Nanobody substitutions against a DUF952 protein from Euzebya

The target is a DUF952 domain-containing protein from Euzebya, and the sequence used may be just one domain of it. The binder is a 120-residue nanobody.

Target sequence: MTAGPVIVHVIGRDEWAAVADVLAPASLEVEGFVHCADPDQVAGVIERYYADRDDLLLLQIDVGRVEAPIVREDTTGRGEAFPHVYGPIPRAAVVDVTPA

Starting nanobody: DVQLVESGGGLVQPGGSLRLSCAASGDIDGFYRMGWYRQAPGKQRELVATILLDGRAKYADSVKGRFTISRDNAKNTVYLQMNSLRPEDTAVYYCNARQDPWDPRGEEYWGQGTLVTVSS

Predicted starting complex, target first:
Amino acid sequence: MTAGPVIVHVIGRDEWAAVADVLAPASLEVEGFVHCADPDQVAGVIERYYADRDDLLLLQIDVGRVEAPIVREDTTGRGEAFPHVYGPIPRAAVVDVTPA
Amino acid sequence: DVQLVESGGGLVQPGGSLRLSCAASGDIDGFYRMGWYRQAPGKQRELVATILLDGRAKYADSVKGRFTISRDNAKNTVYLQMNSLRPEDTAVYYCNARQDPWDPRGEEYWGQGTLVTVSS
């Protein structure tokens, strides 16, 4: 019942509805990793990048169910590192879905 | 308003080299991700290379070892050095840029394209 450590992925409702066995957003192909955030970073991500969106979901991802490497990196140079997942995330690793 | 303008395309012999440039103009501070796509006649547009703000690059398998992407962040400009060109590289090359790292459906900018013809 109690989830282990989690990271969060922001996704649109339609995109989530289309996910079957694995979560593999376009960034995985184009950049090589999935963009995620630690729970305490989520509010800042929403405010900075998604302030005017009402179609977004927060996927709570159980780190223990993710086999791909998770690397905390600052790829923007803004002084804040985010967890990047270097591979597809099993749908089963998503342990909660809430509106953003 | 933001515009991406490609240059450097042209006619080149097999085995030759070309360097593409794409400069951004308009009221924008910069781009998280810049890149190049290409589209040959009758084919779908395909990713060629991308480069992130920190310089990390990713390449399509078909161009690895022959093409090098680079960027000048102060000029909001991305480059594609294309070496050992083959007839199969003939395509319109499009500059692409994304301002922010989050939400792959966020704002993307596309150039008008520059034609590269590799022919003997």

Numbering is sequential along each chain, with no antibody scheme. The target's site includes an acidic stretch around Glu29, Val30 and Glu31, a loop carrying Thr75 and Thr76, and a largely hydrophobic patch around His35, Tyr49 and Tyr50, bordered by Asp52, Arg53 and Asp55. Every structure and every effect on binding here comes from computation, not experiment. Each step starts from the best design so far and is compared with it.

1. Following D54T, the complex is predicted to be about equally stable. In CDR2, threonine rests against target Thr75 just as aspartate does, which suggests that the negative charge matters little here. Asp54 stays.

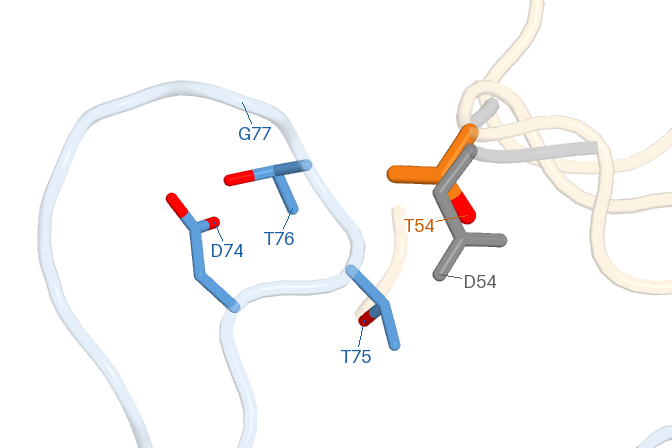
D54T beside target Asp74, Thr75 and Thr76, with the old side chain gray, the new one orange and target residues blue. In every panel, a dashed line is a polar contact in that particular model; the description keeps to bonds found in a majority of the models.

2. With Y32L/R33Y, the nanobody is predicted to bind far more loosely. The model cannot place this variant reliably, so its contacts are unknown. Both original CDR1 residues grip target Glu31, Tyr32 by a hydrogen bond and Arg33 by a salt bridge, and giving up both plausibly explains the loss. The pair is dropped.

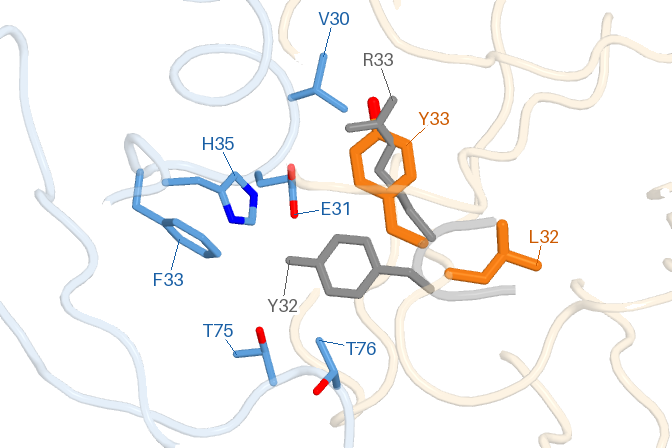
Y32L/R33Y with target Val30, Glu31, His35 and Thr75.

3. For K58N/P104E, the prediction is greatly enhanced binding. In CDR2, Lys58 hydrogen-bonds to the backbone of target Glu29, whereas the shorter Asn58 bonds to the backbones of both Glu29 and Val30, a role that suits an amide. In CDR3, Pro104 has no lasting contact, while Glu104 meets target Ala26, though near the like-charged Glu31. The binder's framework Leu47 also reaches target Glu29. Neither substitution can be credited alone, and both are carried forward.

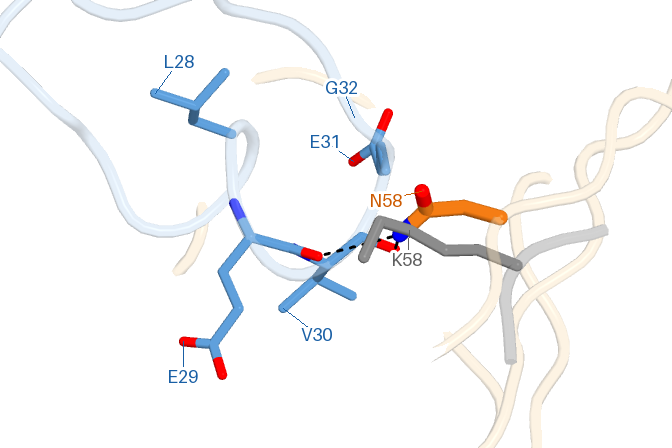
K58N alongside target Glu29, Val30, Glu31 and Gly32.

4. Following P101R, the modelled complex is much less stable. Pro101 in CDR3 lies against target Tyr49 and Thr76, but arginine only grazes Tyr49. A new salt bridge from binder Asp100 to target Arg78 does not compensate. Proline probably supplies both a compact fit and a rigid loop, and it stays.

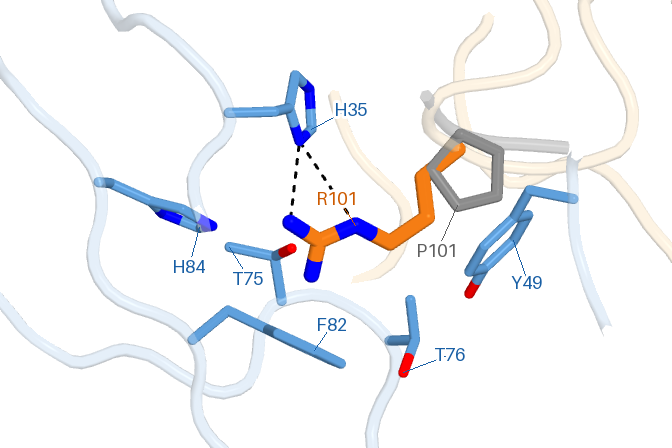
P101R among target His35, Tyr49, Thr76 and Phe82.

5. With L53A/P101S, the nanobody is expected to bind more loosely. In CDR2, alanine gives up leucine's packing on target Thr76 and only brushes Thr75. Ser101 makes glancing contact with target His35, Tyr49 and Thr76. Both changes thin the nonpolar packing, a likely cause of the decline, and neither is kept.

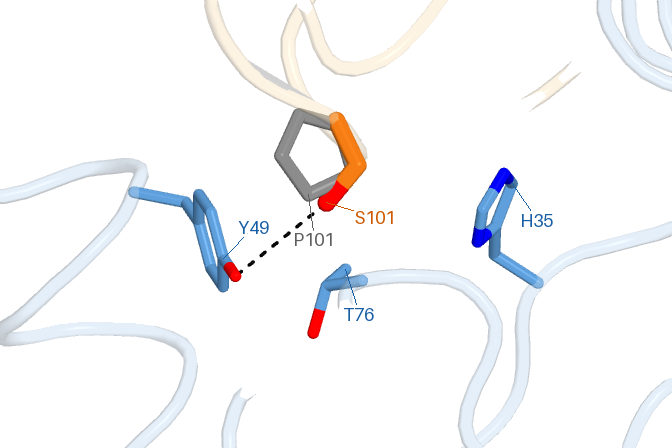
P101S near target His35, Tyr49 and Thr76.

6. For L52F/N58G/D100I, the prediction is sharply reduced binding. The nanobody adopts a different pose. The bulkier Phe52 in CDR2 touches target Glu31 and Gly32, losing leucine's contacts with Phe33 and Thr75. Gly58 has no amide to bond to the target backbone, and Ile100 loses aspartate's contact with target Tyr49. With the whole binder displaced, blame cannot be divided, and the set is dropped.

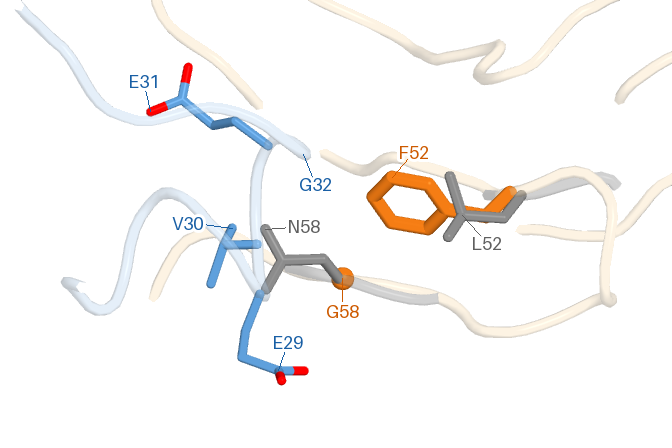
L52F/N58G near target Glu29 through Gly32, with the old binder laid onto the new pose.

7. Following D54N, the complex is predicted to be more stable. Asparagine keeps the contact with target Thr75 and adds a hydrogen bond to the backbone of target Asp74, while binder Arg56 settles against target Tyr86. Since uncharged threonine makes no real difference here, the gain probably reflects the amide's ability to donate that bond more than the loss of charge. Asn54 is carried forward.

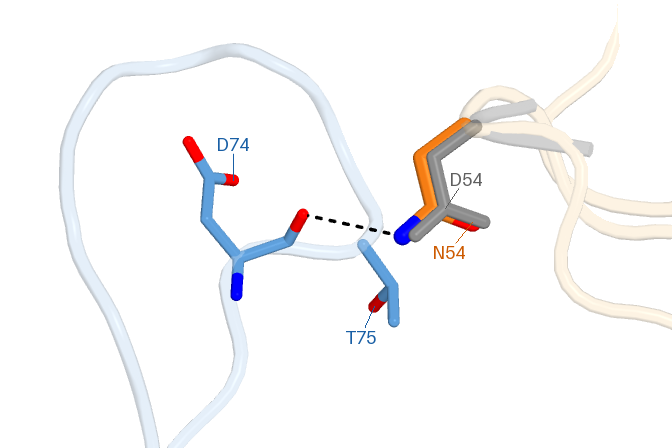
D54N next to target Asp74 and Thr75.

8. With Y32F/D103E, the nanobody is predicted to bind much more loosely. Phe32 still packs well but lacks the hydroxyl to bond to target Glu31. In CDR3, Asp103 contacts target Tyr50 and forms a salt bridge with target Arg53, whereas the longer Glu103 turns toward target Ala26 and Ser27, near the like-charged Glu15. Binder Trp102 also loses its backbone hydrogen bond to target Tyr50. Either chemically modest change could be responsible, and both are dropped.

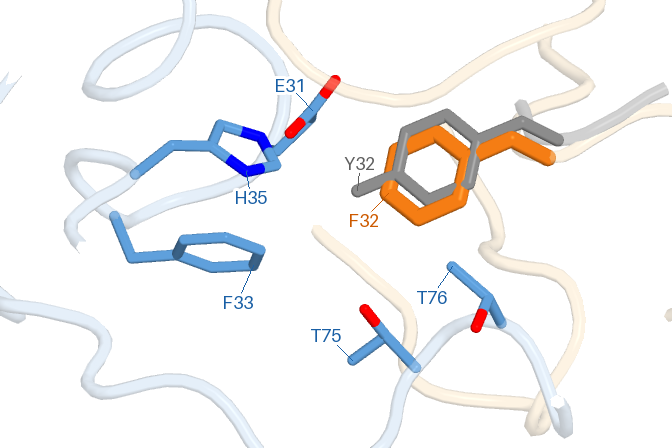
Y32F with target Glu31, His35, Thr75 and Thr76.

9. For R33M/N58E/P101L, the computed outcome is strongly reduced binding. Met33 still lies against target Val30 and Glu31 but cannot form arginine's salt bridge. Glu58 loses asparagine's backbone hydrogen bonds and brings a negative charge to an acidic stretch. Leu101 only skims target Tyr49 and His35. Any of these could contribute, and none is kept.

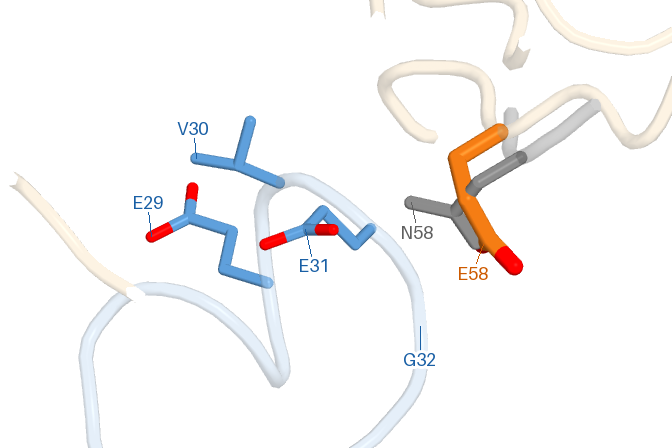
N58E beside target Glu29, Val30, Glu31 and Gly32.

10. Following R56Y/P101H/E104R, the modelled complex is far less stable. No dependable pose emerges, so contacts cannot explain the result. The set removes Arg56, which forms a salt bridge with target Glu73, replaces Pro101 and reverses the charge at binder position 104. The best design so far is unchanged.

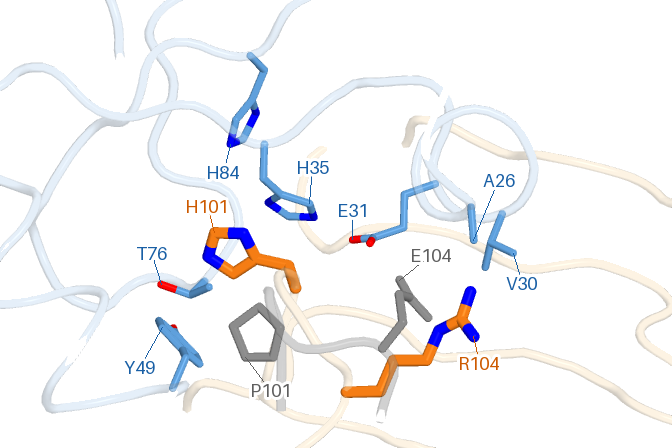
P101H/E104R with target Ala26, Glu31, His35 and Tyr49.

11. With Y32N/R33Y/P101Y, the nanobody is expected to bind far more loosely. Asn32 retains only the contact with target Thr76, and Tyr33 meets target Glu31 without a salt bridge. Tyr101 leaves target Tyr49 for Ala26, Ser27, Val30 and Glu31. Weakening the hold on target Glu31 while rearranging CDR3 probably accounts for the loss, and the set is dropped.

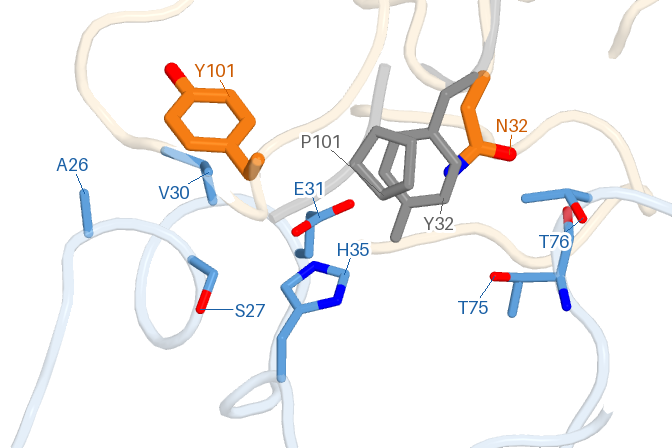
P101Y/Y32N near target Ala26, Val30, Glu31 and Thr76, with the old binder laid onto the new pose.

12. For R33L/D100V/D103Y, the prediction is greatly reduced binding. Val100 preserves the contact with target Tyr49, but Leu33 loses the salt bridge to target Glu31. Tyr103 abandons target Tyr50 and Arg53 for Ala26, and binder Arg105 loses its salt bridge to target Asp55. Hydrophobic side chains seem poor replacements for these polar links. None is kept.

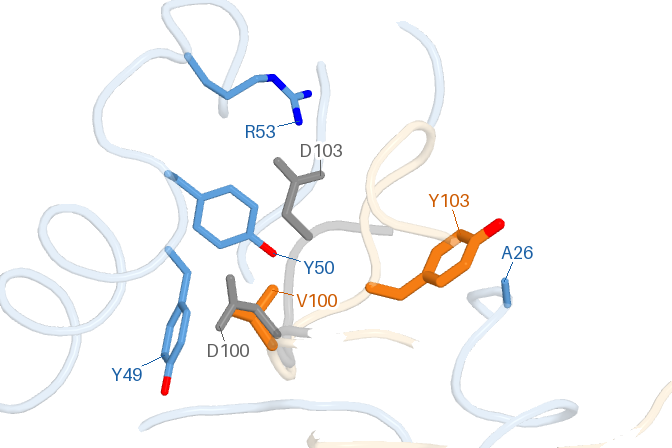
D103Y/D100V with target Ala26, Tyr49, Tyr50 and Arg53.

13. Following L53R/R56E/D103N, the complex is predicted to be more stable. The binder's new Arg53 only brushes target Thr75 and Thr76, with less packing than leucine. Glu56 keeps a hydrogen bond to target Tyr86 but trades the salt bridge with Glu73 for a like-charge approach. Asn103 hydrogen-bonds to the target's Tyr49 backbone, Asp52 and Arg53, while binder Glu104 takes over the salt bridge to target Arg53. This CDR3 network is the likeliest source of the gain, although no variant isolates it. All three substitutions are carried forward.

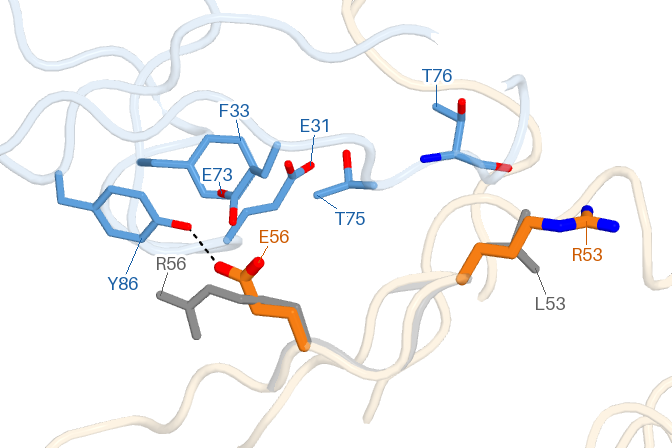
R56E/L53R near target Glu73, Thr75, Thr76 and Tyr86.

14. With W102L/N103D/R105K, the nanobody is predicted to bind more loosely. Trp102 in CDR3 fills a pocket lined by target Val10, His35, Cys36, Ala37, Val45, Tyr49, Tyr50 and Phe82, and the smaller leucine reaches only His35 and the tyrosines. Asp103 makes no lasting contact, and Lys105 lacks arginine's salt bridge to target Asp55. An underfilled pocket and a broken polar network probably both contribute. The set is dropped.

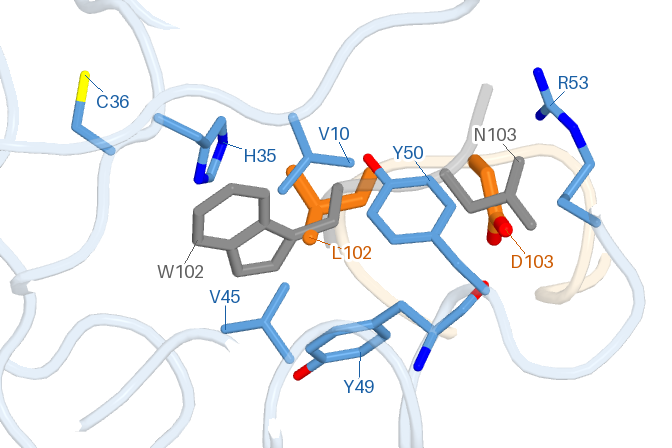
W102L/N103D among target Val10, His35, Tyr49, Tyr50 and Arg53.

15. For W102F/E104G/R105V, the computed outcome is sharply reduced binding. The model finds no trustworthy placement, so any explanation is tentative. Phenylalanine is smaller than tryptophan, and glycine and valine cannot form the salt bridges to target Arg53 and Asp55. None is kept.

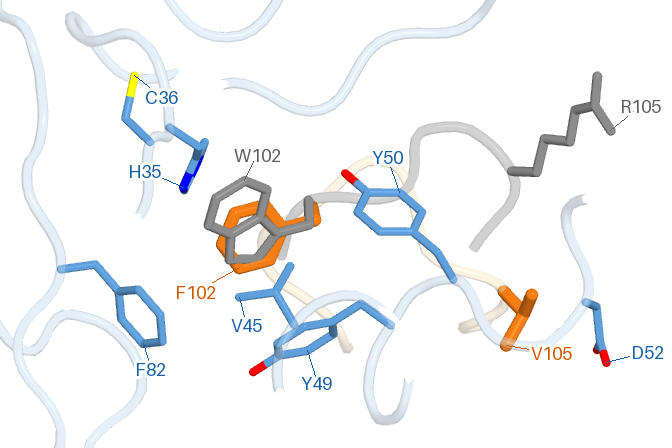
W102F/R105V with target His35, Tyr49, Tyr50, Asp52 and Phe82.

16. Following E56R/P101A, the modelled complex is much less stable. The pose shifts, and the restored Arg56 only grazes target Glu73, without its earlier salt bridge. Ala101 makes scant contact with target Tyr49, and binder Arg33 loses its packing on target Val30 and Glu31. Because Arg56 is tolerated in earlier designs, losing proline is the stronger suspect, though the two are not separated. Both are dropped.

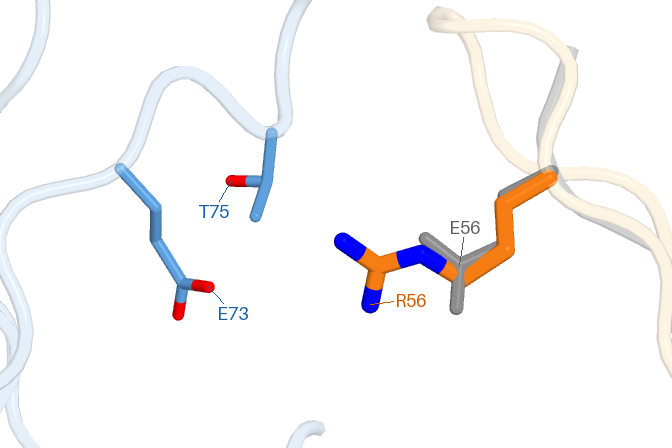
E56R near target Glu73 and Thr75, with the old binder laid onto the new pose.

17. With R33Y/N54L, the nanobody is expected to bind more loosely. Tyr33 keeps the packing on target Val30 and Glu31 but forfeits the salt bridge. Leu54 keeps asparagine's contact with target Thr75 and adds Gly77. The extra packing apparently fails to offset the lost polar chemistry, and neither substitution is kept.

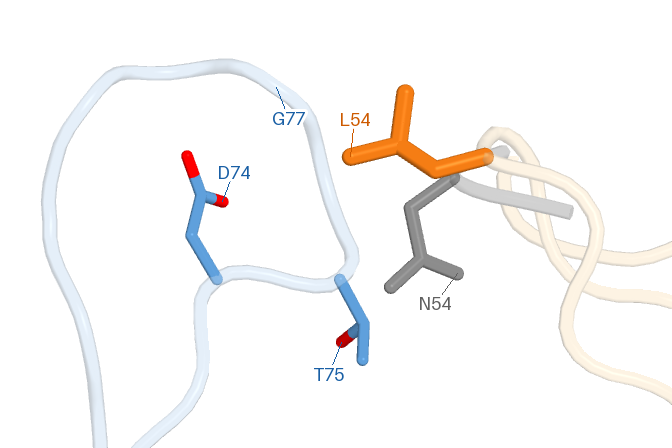
N54L beside target Asp74, Thr75 and Gly77.

The overall best is the design from step 13, carrying L53R/D54N/R56E/K58N/D103N/P104E. It has a confidently modelled interface and is predicted to bind far better than the starting nanobody.

Final nanobody: DVQLVESGGGLVQPGGSLRLSCAASGDIDGFYRMGWYRQAPGKQRELVATILRNGEANYADSVKGRFTISRDNAKNTVYLQMNSLRPEDTAVYYCNARQDPWNERGEEYWGQGTLVTVSS

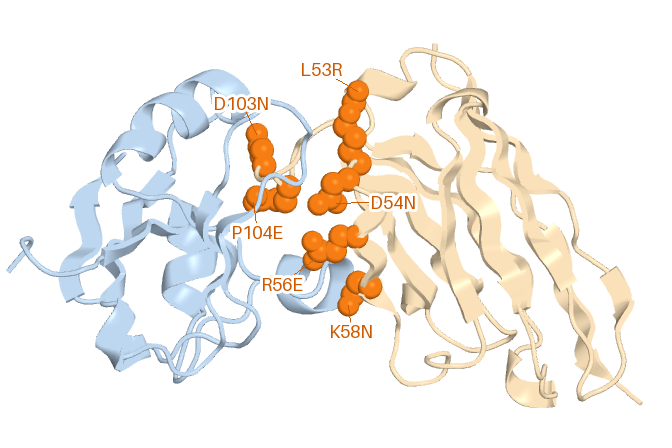
The whole final complex, with the target pale blue, the binder pale orange and side chains that differ from the start as orange spheres.

Against this target, the predictions favor a large aromatic anchor, Trp102, in the pocket by target His35, Tyr49 and Tyr50, preceded by a compact, rigid Pro101. Beside it they favor polar partners for the target's charged border: Asn103 for hydrogen bonds, Glu104 for target Arg53 and Arg105 for target Asp55. Along the target's Glu29 to Glu31 stretch, they favor the hydroxyl of Tyr32, the positive charge of Arg33 and the amide of Asn58, with Leu52 packing alongside. Asparagine is also favored at binder position 54, although its bond to target Asp74 is absent from the final model. The case for binder Arg53 and Glu56 is less clear.

The predictions argue against replacing Pro101, shrinking Trp102, removing the charge of Arg33 or putting longer side chains at binder position 103. Of these, only the proline is tested by a lone substitution, and the other warnings rest on combined changes.